# Tuning a minibinder against a GGDEF domain

An arginine projected from a helix of the target, a GGDEF domain-containing protein from Pseudidiomarina, and met both acidic and nonpolar side chains of a 68-residue minibinder. All structures and binding effects described here were computed, and none was measured in an experiment.

Target sequence: MTEQKIYEQELERLSITDELTGVYNRRYFMQQLEQLVVRFTPSTQAVVAIFDIDYFKQINDNYGHAEGDAVLCRLAQFMQQQLRPGDIFARTGGEEFGLLLHRTNAADAKRRLNAIRILVNELEFVPSTGIEQPYRVSATIGLTNVHVDDDKDSVLYRADHALYFGKNKGRNCVIWADDEADADVG

Starting binder: EESEIQNFWEEFDKFEGNEEAQKAYLRRQLRILEERREEGDFTKEDSTILKAVLVILEDLEEEEEEER

Backbone model:
Amino acid sequence: MTEQKIYEQELERLSITDELTGVYNRRYFMQQLEQLVVRFTPSTQAVVAIFDIDYFKQINDNYGHAEGDAVLCRLAQFMQQQLRPGDIFARTGGEEFGLLLHRTNAADAKRRLNAIRILVNELEFVPSTGIEQPYRVSATIGLTNVHVDDDKDSVLYRADHALYFGKNKGRNCVIWADDEADADVG
Amino acid sequence: EESEIQNFWEEFDKFEGNEEAQKAYLRRQLRILEERREEGDFTKEDSTILKAVLVILEDLEEEEEEER
């Protein structure tokens, strides 16, 4: 690979990735979501999810912002290990990540994300001070399948609404916006 | 290196929409992973995969018992 090509690749990474975690950034996520909904057909299967770290402010308050950053980086790296090639995983906010899962129905996606959520909750974090006890974190996930006639905003609204409901039900859960079992989410 | 966990999810997803095939795959993975544990060849990635297998199988097997 030429020196010029390496430089061009680095510039591209800086434009599409989050500097702290190295995963995709919010702008890239929104671009990929827009392409998905524009090209969506009745035969397409895709799921969009929003992953939010529970009580992240308290992690910062208890252990400092450097520890909060370490949690973000470790969770991002762990999540990358759980995703298929071609799935999009991005940091979309301070403690919020977006997922775009291709070629999956919502029921199977919920089952997979619930297993991943449990794996996340079992990770042990040792505070950077080295004196305190290990701690664990949890996440709440809201998801929706993409529908024909969705636009970017309608998809995100449903996923965000499911996330909000999950936070109100006690956090550390996966909520599917369109699941009849979760229909009392109203 | 991170490929074993990603490979597990990729292989599992090939059985999407087919719960019987999903259960068969997961039960085979469970047997393989338990043998690795007994033989002392059990990695951190194996531990992660095993936990995912058990969570998903438990959910799917509850549905099977309801059919009886």
């Amino acid at each position: 690979m030429t020196e010029q090509k390496i430089y061009e690749q680095e510039l591209e990474r800086l434009s599409i990735t989050d500097e702290l975690t190295g995963v995709y950034n919010r702008r890239y996520f929104m671009q990929q979501l827009e392409q998905l909904v524009v090209r969506f057909t009745p035969s397409t299967q895709a799921v969009v999810a929003i992953f939010d770290i529970d009580y992240f402010k308290q992690i910062n308050d208890n252990y400092g912002h450097a520890e909060g950053d370490a949690v973000l980086c470790r969770l991002a790296q762990f999540m990358q290990q759980q995703l298929r090639p071609g799935d999009i995983f991005a940091r979309t906010g301070g403690e919020e990540f977006g997922l775009l899962l291709h070629r999956t129905n919502a029921a199977d996606a919920k089952r997979r994300l619930n297993a991943i959520r449990i794996l996340v909750n079992e990770l042990e974090f040792v505070p950077s001070t080295g004196i305190e006890q290990p701690y664990r974190v949890s996440a709440t996930i809201g998801l929706t399948n993409v529908h024909v006639d969705d636009d970017k905003d309608s998809v995100l609204y449903r996923a965000d609404h499911a996330l909000y409901f999950g936070k109100n039900k006690g956090r550390n859960c996966v909520i599917w916006a369109d699941d009849e079992a979760d229909a009392d989410v109203g | 290196e991170e490929s074993e966990i990603q490979n597990f999810w990729e292989e599992f997803d090939k059985f999407e929409g087919n719960e019987e095939a999903q259960k068969a795959y997961l039960r085979r993975q469970l047997r393989i992973l338990e043998e690795r544990r007994e033989e002392g060849d059990f990695t951190k990635e194996d531990s992660t995969i095993l936990k995912a297998v058990l969570v998903i199988l438990e959910d799917l097997e509850e549905e099977e018992e309801e059919e009886r």

That arginine was R111. Each step mutated the working design, meaning the best binder so far, and was judged against it.

## Around target R111 and R112

The first step, D59M, was predicted to bind far better than the starting design. On binder helix 3, aspartate had formed a salt bridge with target R111, whereas methionine lay against both R111 and N114. Binder I5 also lost its contact with target Q81. Arginine has a hydrocarbon stem beneath its charged tip, and covering it may have been worth more than the charge pair. D59M was carried forward.

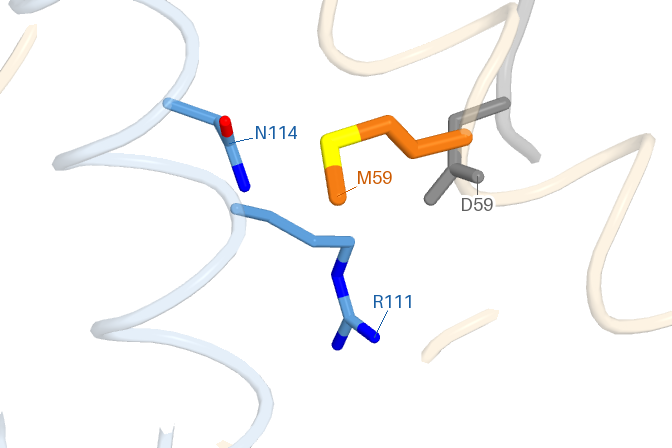
D59M, with the old side chain in gray, the new one in orange, and target R111 and N114 in blue. Dashes in these pictures mark polar contacts in a single prediction; the discussion ignores those that don't recur across predictions.

W9F, on binder helix 1, scored far below the working design. Tryptophan had rested against target Q82 and R112 and hydrogen-bonded to the Q82 backbone. Phenylalanine touched target R112, A115, I116 and L119, but its ring cannot donate that bond. Binder Q6 and E16 also lost hydrogen bonds to the target backbone, suggesting a wider shift.

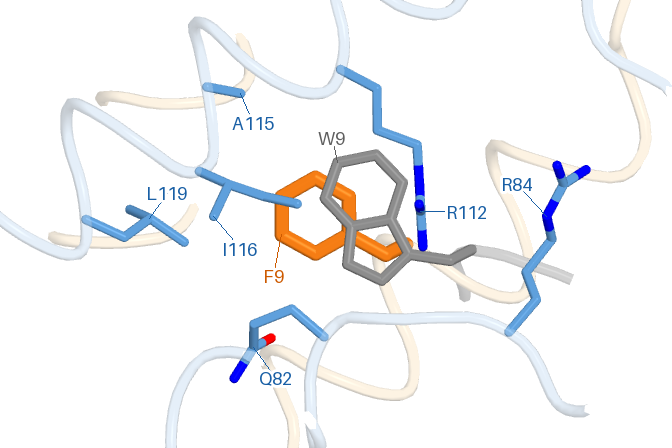
W9F beside target Q82, R84, R112, A115, I116 and L119.

W9D was likewise predicted to bind far worse. The variant could not be placed reliably on the target. Aspartate might seem a partner for target R112, but both replacements pointed to a need for tryptophan's broad ring and hydrogen-bond donor.

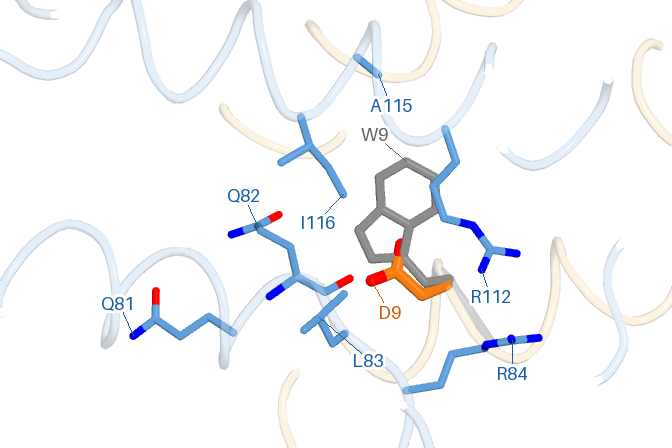
W9D laid onto the earlier design's pose, near target Q82, R84, R112 and I116.

With E63G, the binder scored below the working design. Glutamate on helix 3 had made a salt bridge to target R111, and glycine kept no steady contact. Losing the charge pair probably mattered, and glycine may also have loosened the helix.

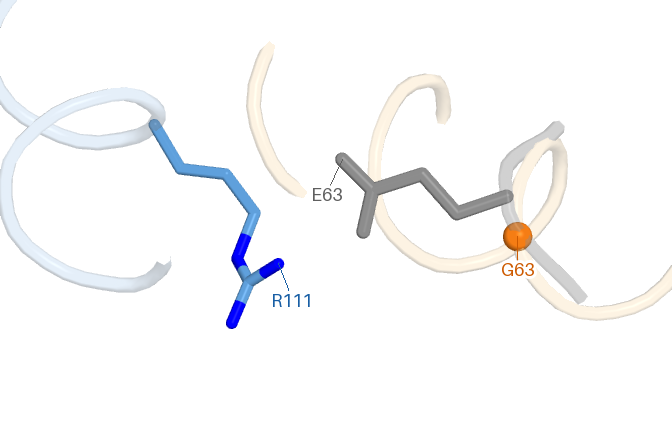
E63G and target R111.

## Where target D108 meets R111

Predicted binding was worse for Q22R, on binder helix 2. Glutamine's hydrogen bond to target D108 became a salt bridge, but the new positive charge sat close to target R111. Repulsion plausibly outweighed the gain.

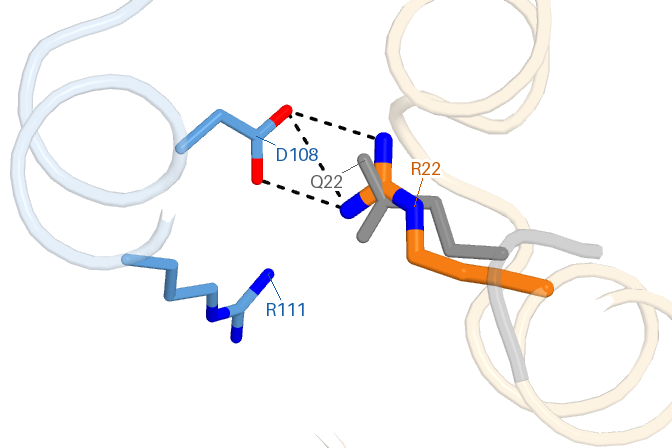
Q22R with target D108 and R111.

Q22S also scored below the working design. Serine brought no charge conflict, but it made no lasting target contact, probably because it was too short to reach D108.

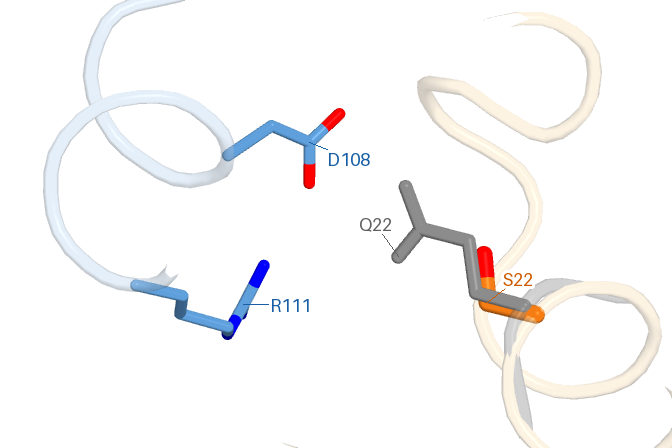
Q22S with target D108 and R111.

## The faces of binder helices 1 and 3

The pair W9F+E10D was predicted to bind far worse, and gave no dependable pose. Binder E10 had only grazed target R84 and P85, while W9 had been seated against target Q82 and R112. W9F had already fared badly alone, so it could account for the drop, leaving the effect of E10D unknown.

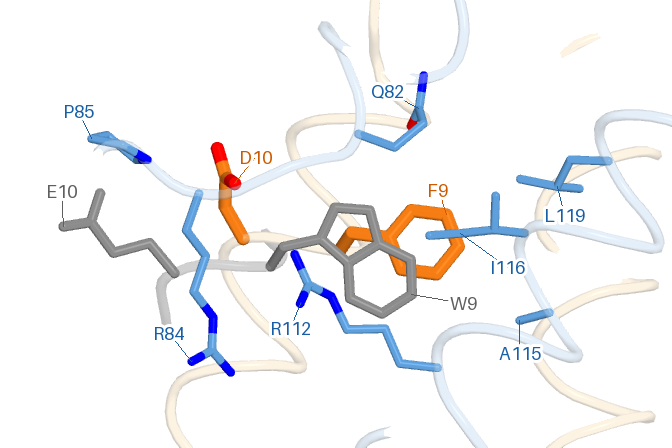
W9F+E10D among target residues including Q82, R84, P85 and R112.

M59G scored far below the working design. Methionine's contacts with target R111 and N114 vanished, and binder I56 lost its hold on R111 too. Together with the aspartate result, this suggested that position 59 benefited from nonpolar bulk, beyond the mere removal of a charge.

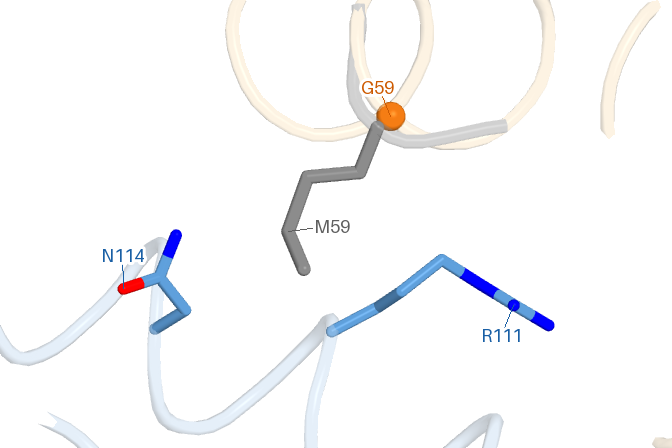
M59G next to target R111 and N114.

For I56K, the prediction was far worse binding. Isoleucine on helix 3 had nestled against target R111 and A115, and the lysine variant found no reliable placement. A positive charge was probably ill suited to a snug position between an arginine and an alanine's methyl group.

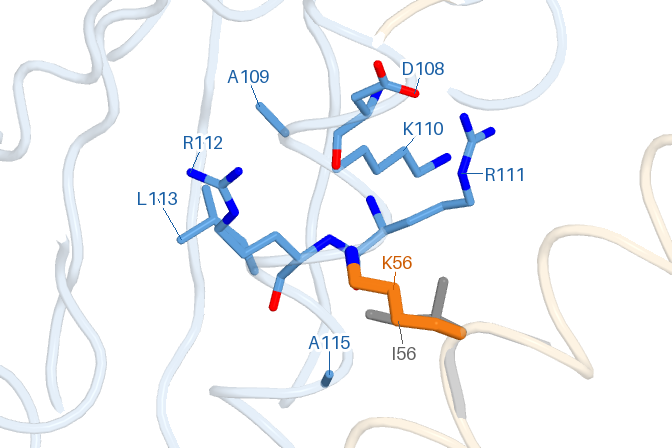
I56K laid onto the earlier design's pose, near target D108, R111, R112 and A115.

## The binder's loop and helix 2

G17F+E19L scored far below the working design. The backbone of binder G17, in the loop, had hydrogen-bonded to target D108, and binder E19 had formed a salt bridge with target R111. No trustworthy pose emerged for the variant. Phenylalanine may have strained the loop, and leucine could not pair with a charge, but this step did not separate the two effects.

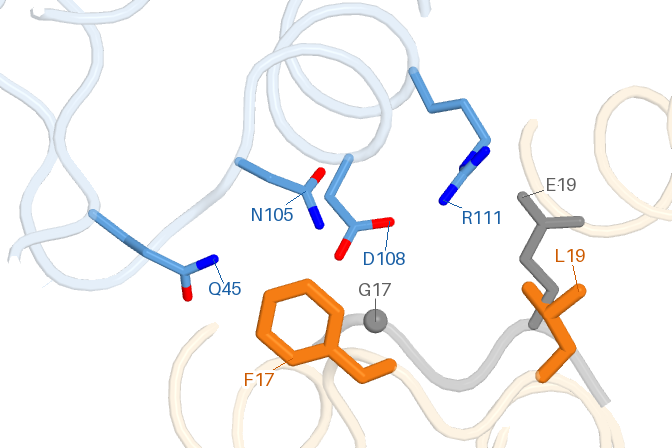
G17F+E19L with target Q45, N105, D108 and R111.

Q22E was predicted to bind far worse. Glutamate gained a salt bridge with target R111, but gave up the hydrogen bond to target D108 and put a like charge beside it. This mirrored Q22R: near two opposite charges, either sign attracted one and repelled the other. Glutamine apparently suited the spot by being both neutral and long enough.

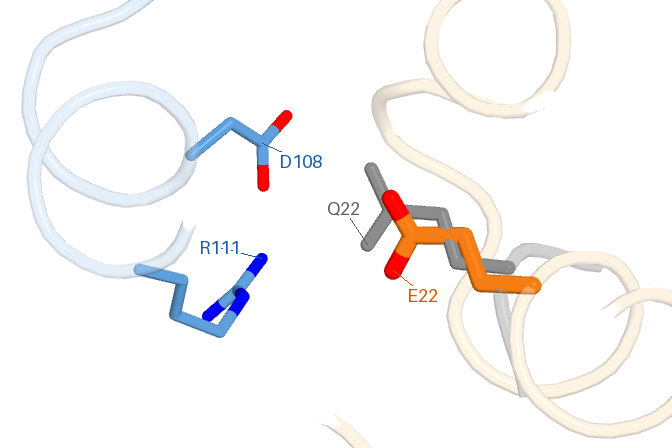
Q22E with target D108 and R111.

## The target's loop and flanking helices

E10Q, on binder helix 1, scored above the working design. Glutamate had barely reached R84 and P85 in the target's loop, whereas glutamine settled against P85. A neutral amide may lie against a proline ring more easily than a strongly hydrated carboxylate does. E10Q joined D59M in the working design.

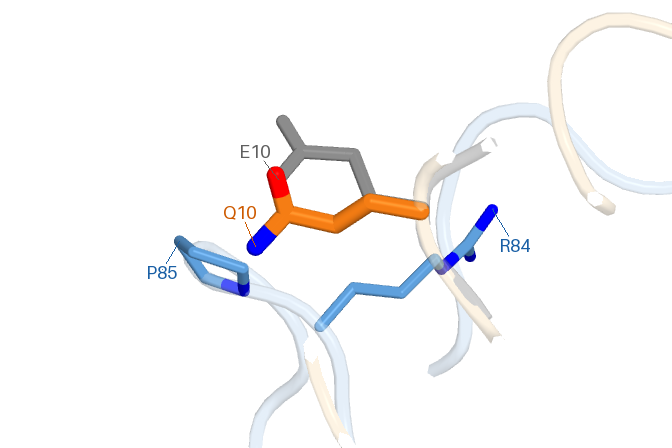
E10Q beside target R84 and P85.

The step I5Y+A52E was predicted to bind far worse. Binder I5 had only brushed target Q81 and Q82, as binder A52 had brushed target A115 and L119. The variant could not be positioned with confidence. Light contact need not mean spare room, and either larger side chain might have crowded the interface, though neither was tried alone.

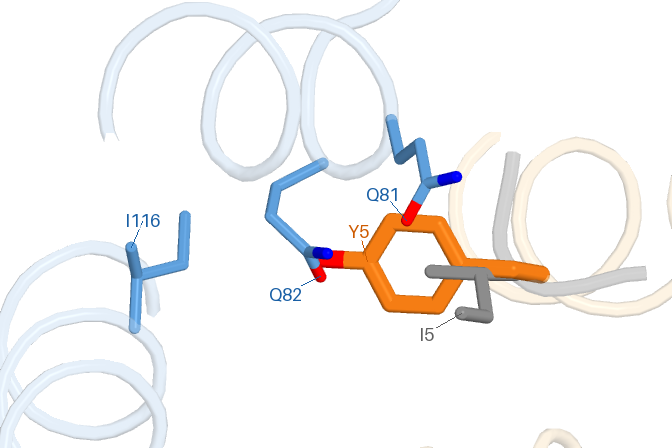
I5Y laid onto the earlier design's pose, with target Q81, Q82 and I116.

L60K, on binder helix 3, scored far below the working design. Like leucine, lysine lay against target R111, but it brought a positive charge close to the arginine's own. Binder W9 also lost its hydrogen bond to target Q82. Repulsion was a likely cause of the drop.

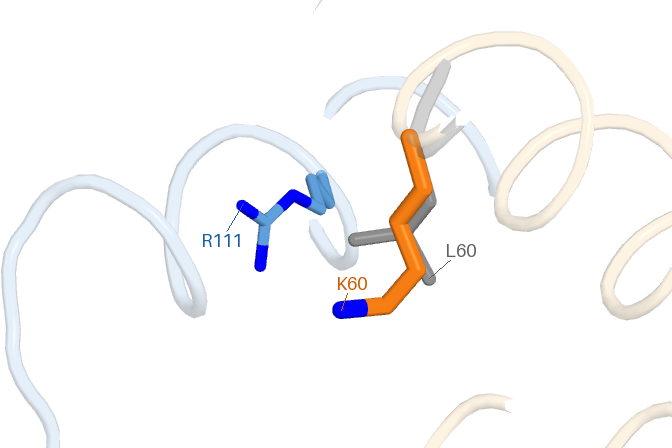
L60K and target R111.

With Q6K+T48Q, the design was predicted to bind far better. On helix 1, Q6 had leaned on target Q81, while lysine only skimmed target Q80, Q81 and L83. On helix 3, glutamine at position 48 touched target L119, as threonine had. These contacts did not explain the gain, and neither mutation could be credited alone. Both were kept.

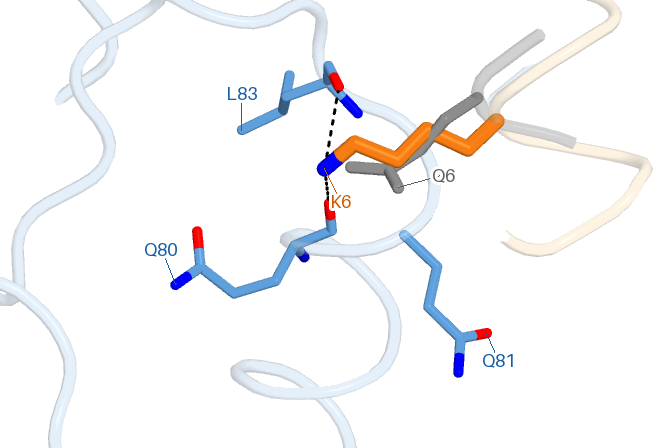
Q6K near target Q80, Q81 and L83.

## The whole interface

The best design carried Q6K+E10Q+T48Q+D59M. It was predicted to bind far better than the start, and its interface was modelled with confidence.

Final binder: EESEIKNFWQEFDKFEGNEEAQKAYLRRQLRILEERREEGDFTKEDSQILKAVLVILEMLEEEEEEER

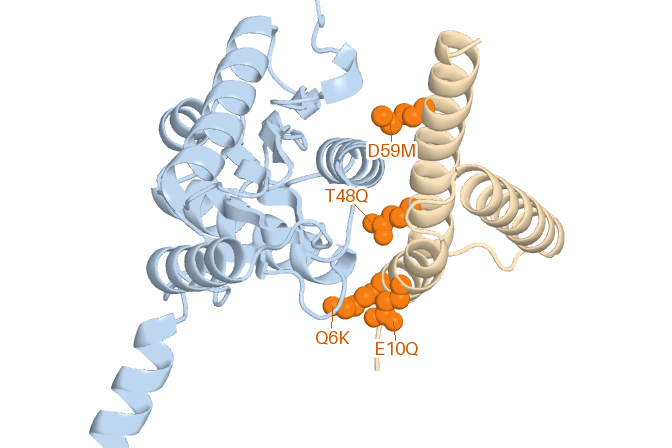
The final complex, with the target in pale blue, the binder in pale orange, and side chains that differ from the start as orange spheres.

The predictions favored a binder that surrounded target R111 with nonpolar I56, M59 and L60, while E19 and E63 paired with its charge. They also favored tryptophan at binder position 9, against target Q82 and R112, and neutral glutamines at positions 22 and 10, facing target D108 and P85 respectively. Binder K6 and Q48 were favored as a pair, for reasons that remained unclear.

The changes to avoid, by the same predictions, were lysine at binder positions 56 or 60, glycine at 59 or 63, a smaller residue at 9, and a short or charged side chain at 22. A salt bridge alone was a poor guide here, since its value appeared to depend on neighboring charges and on what packing another side chain could offer.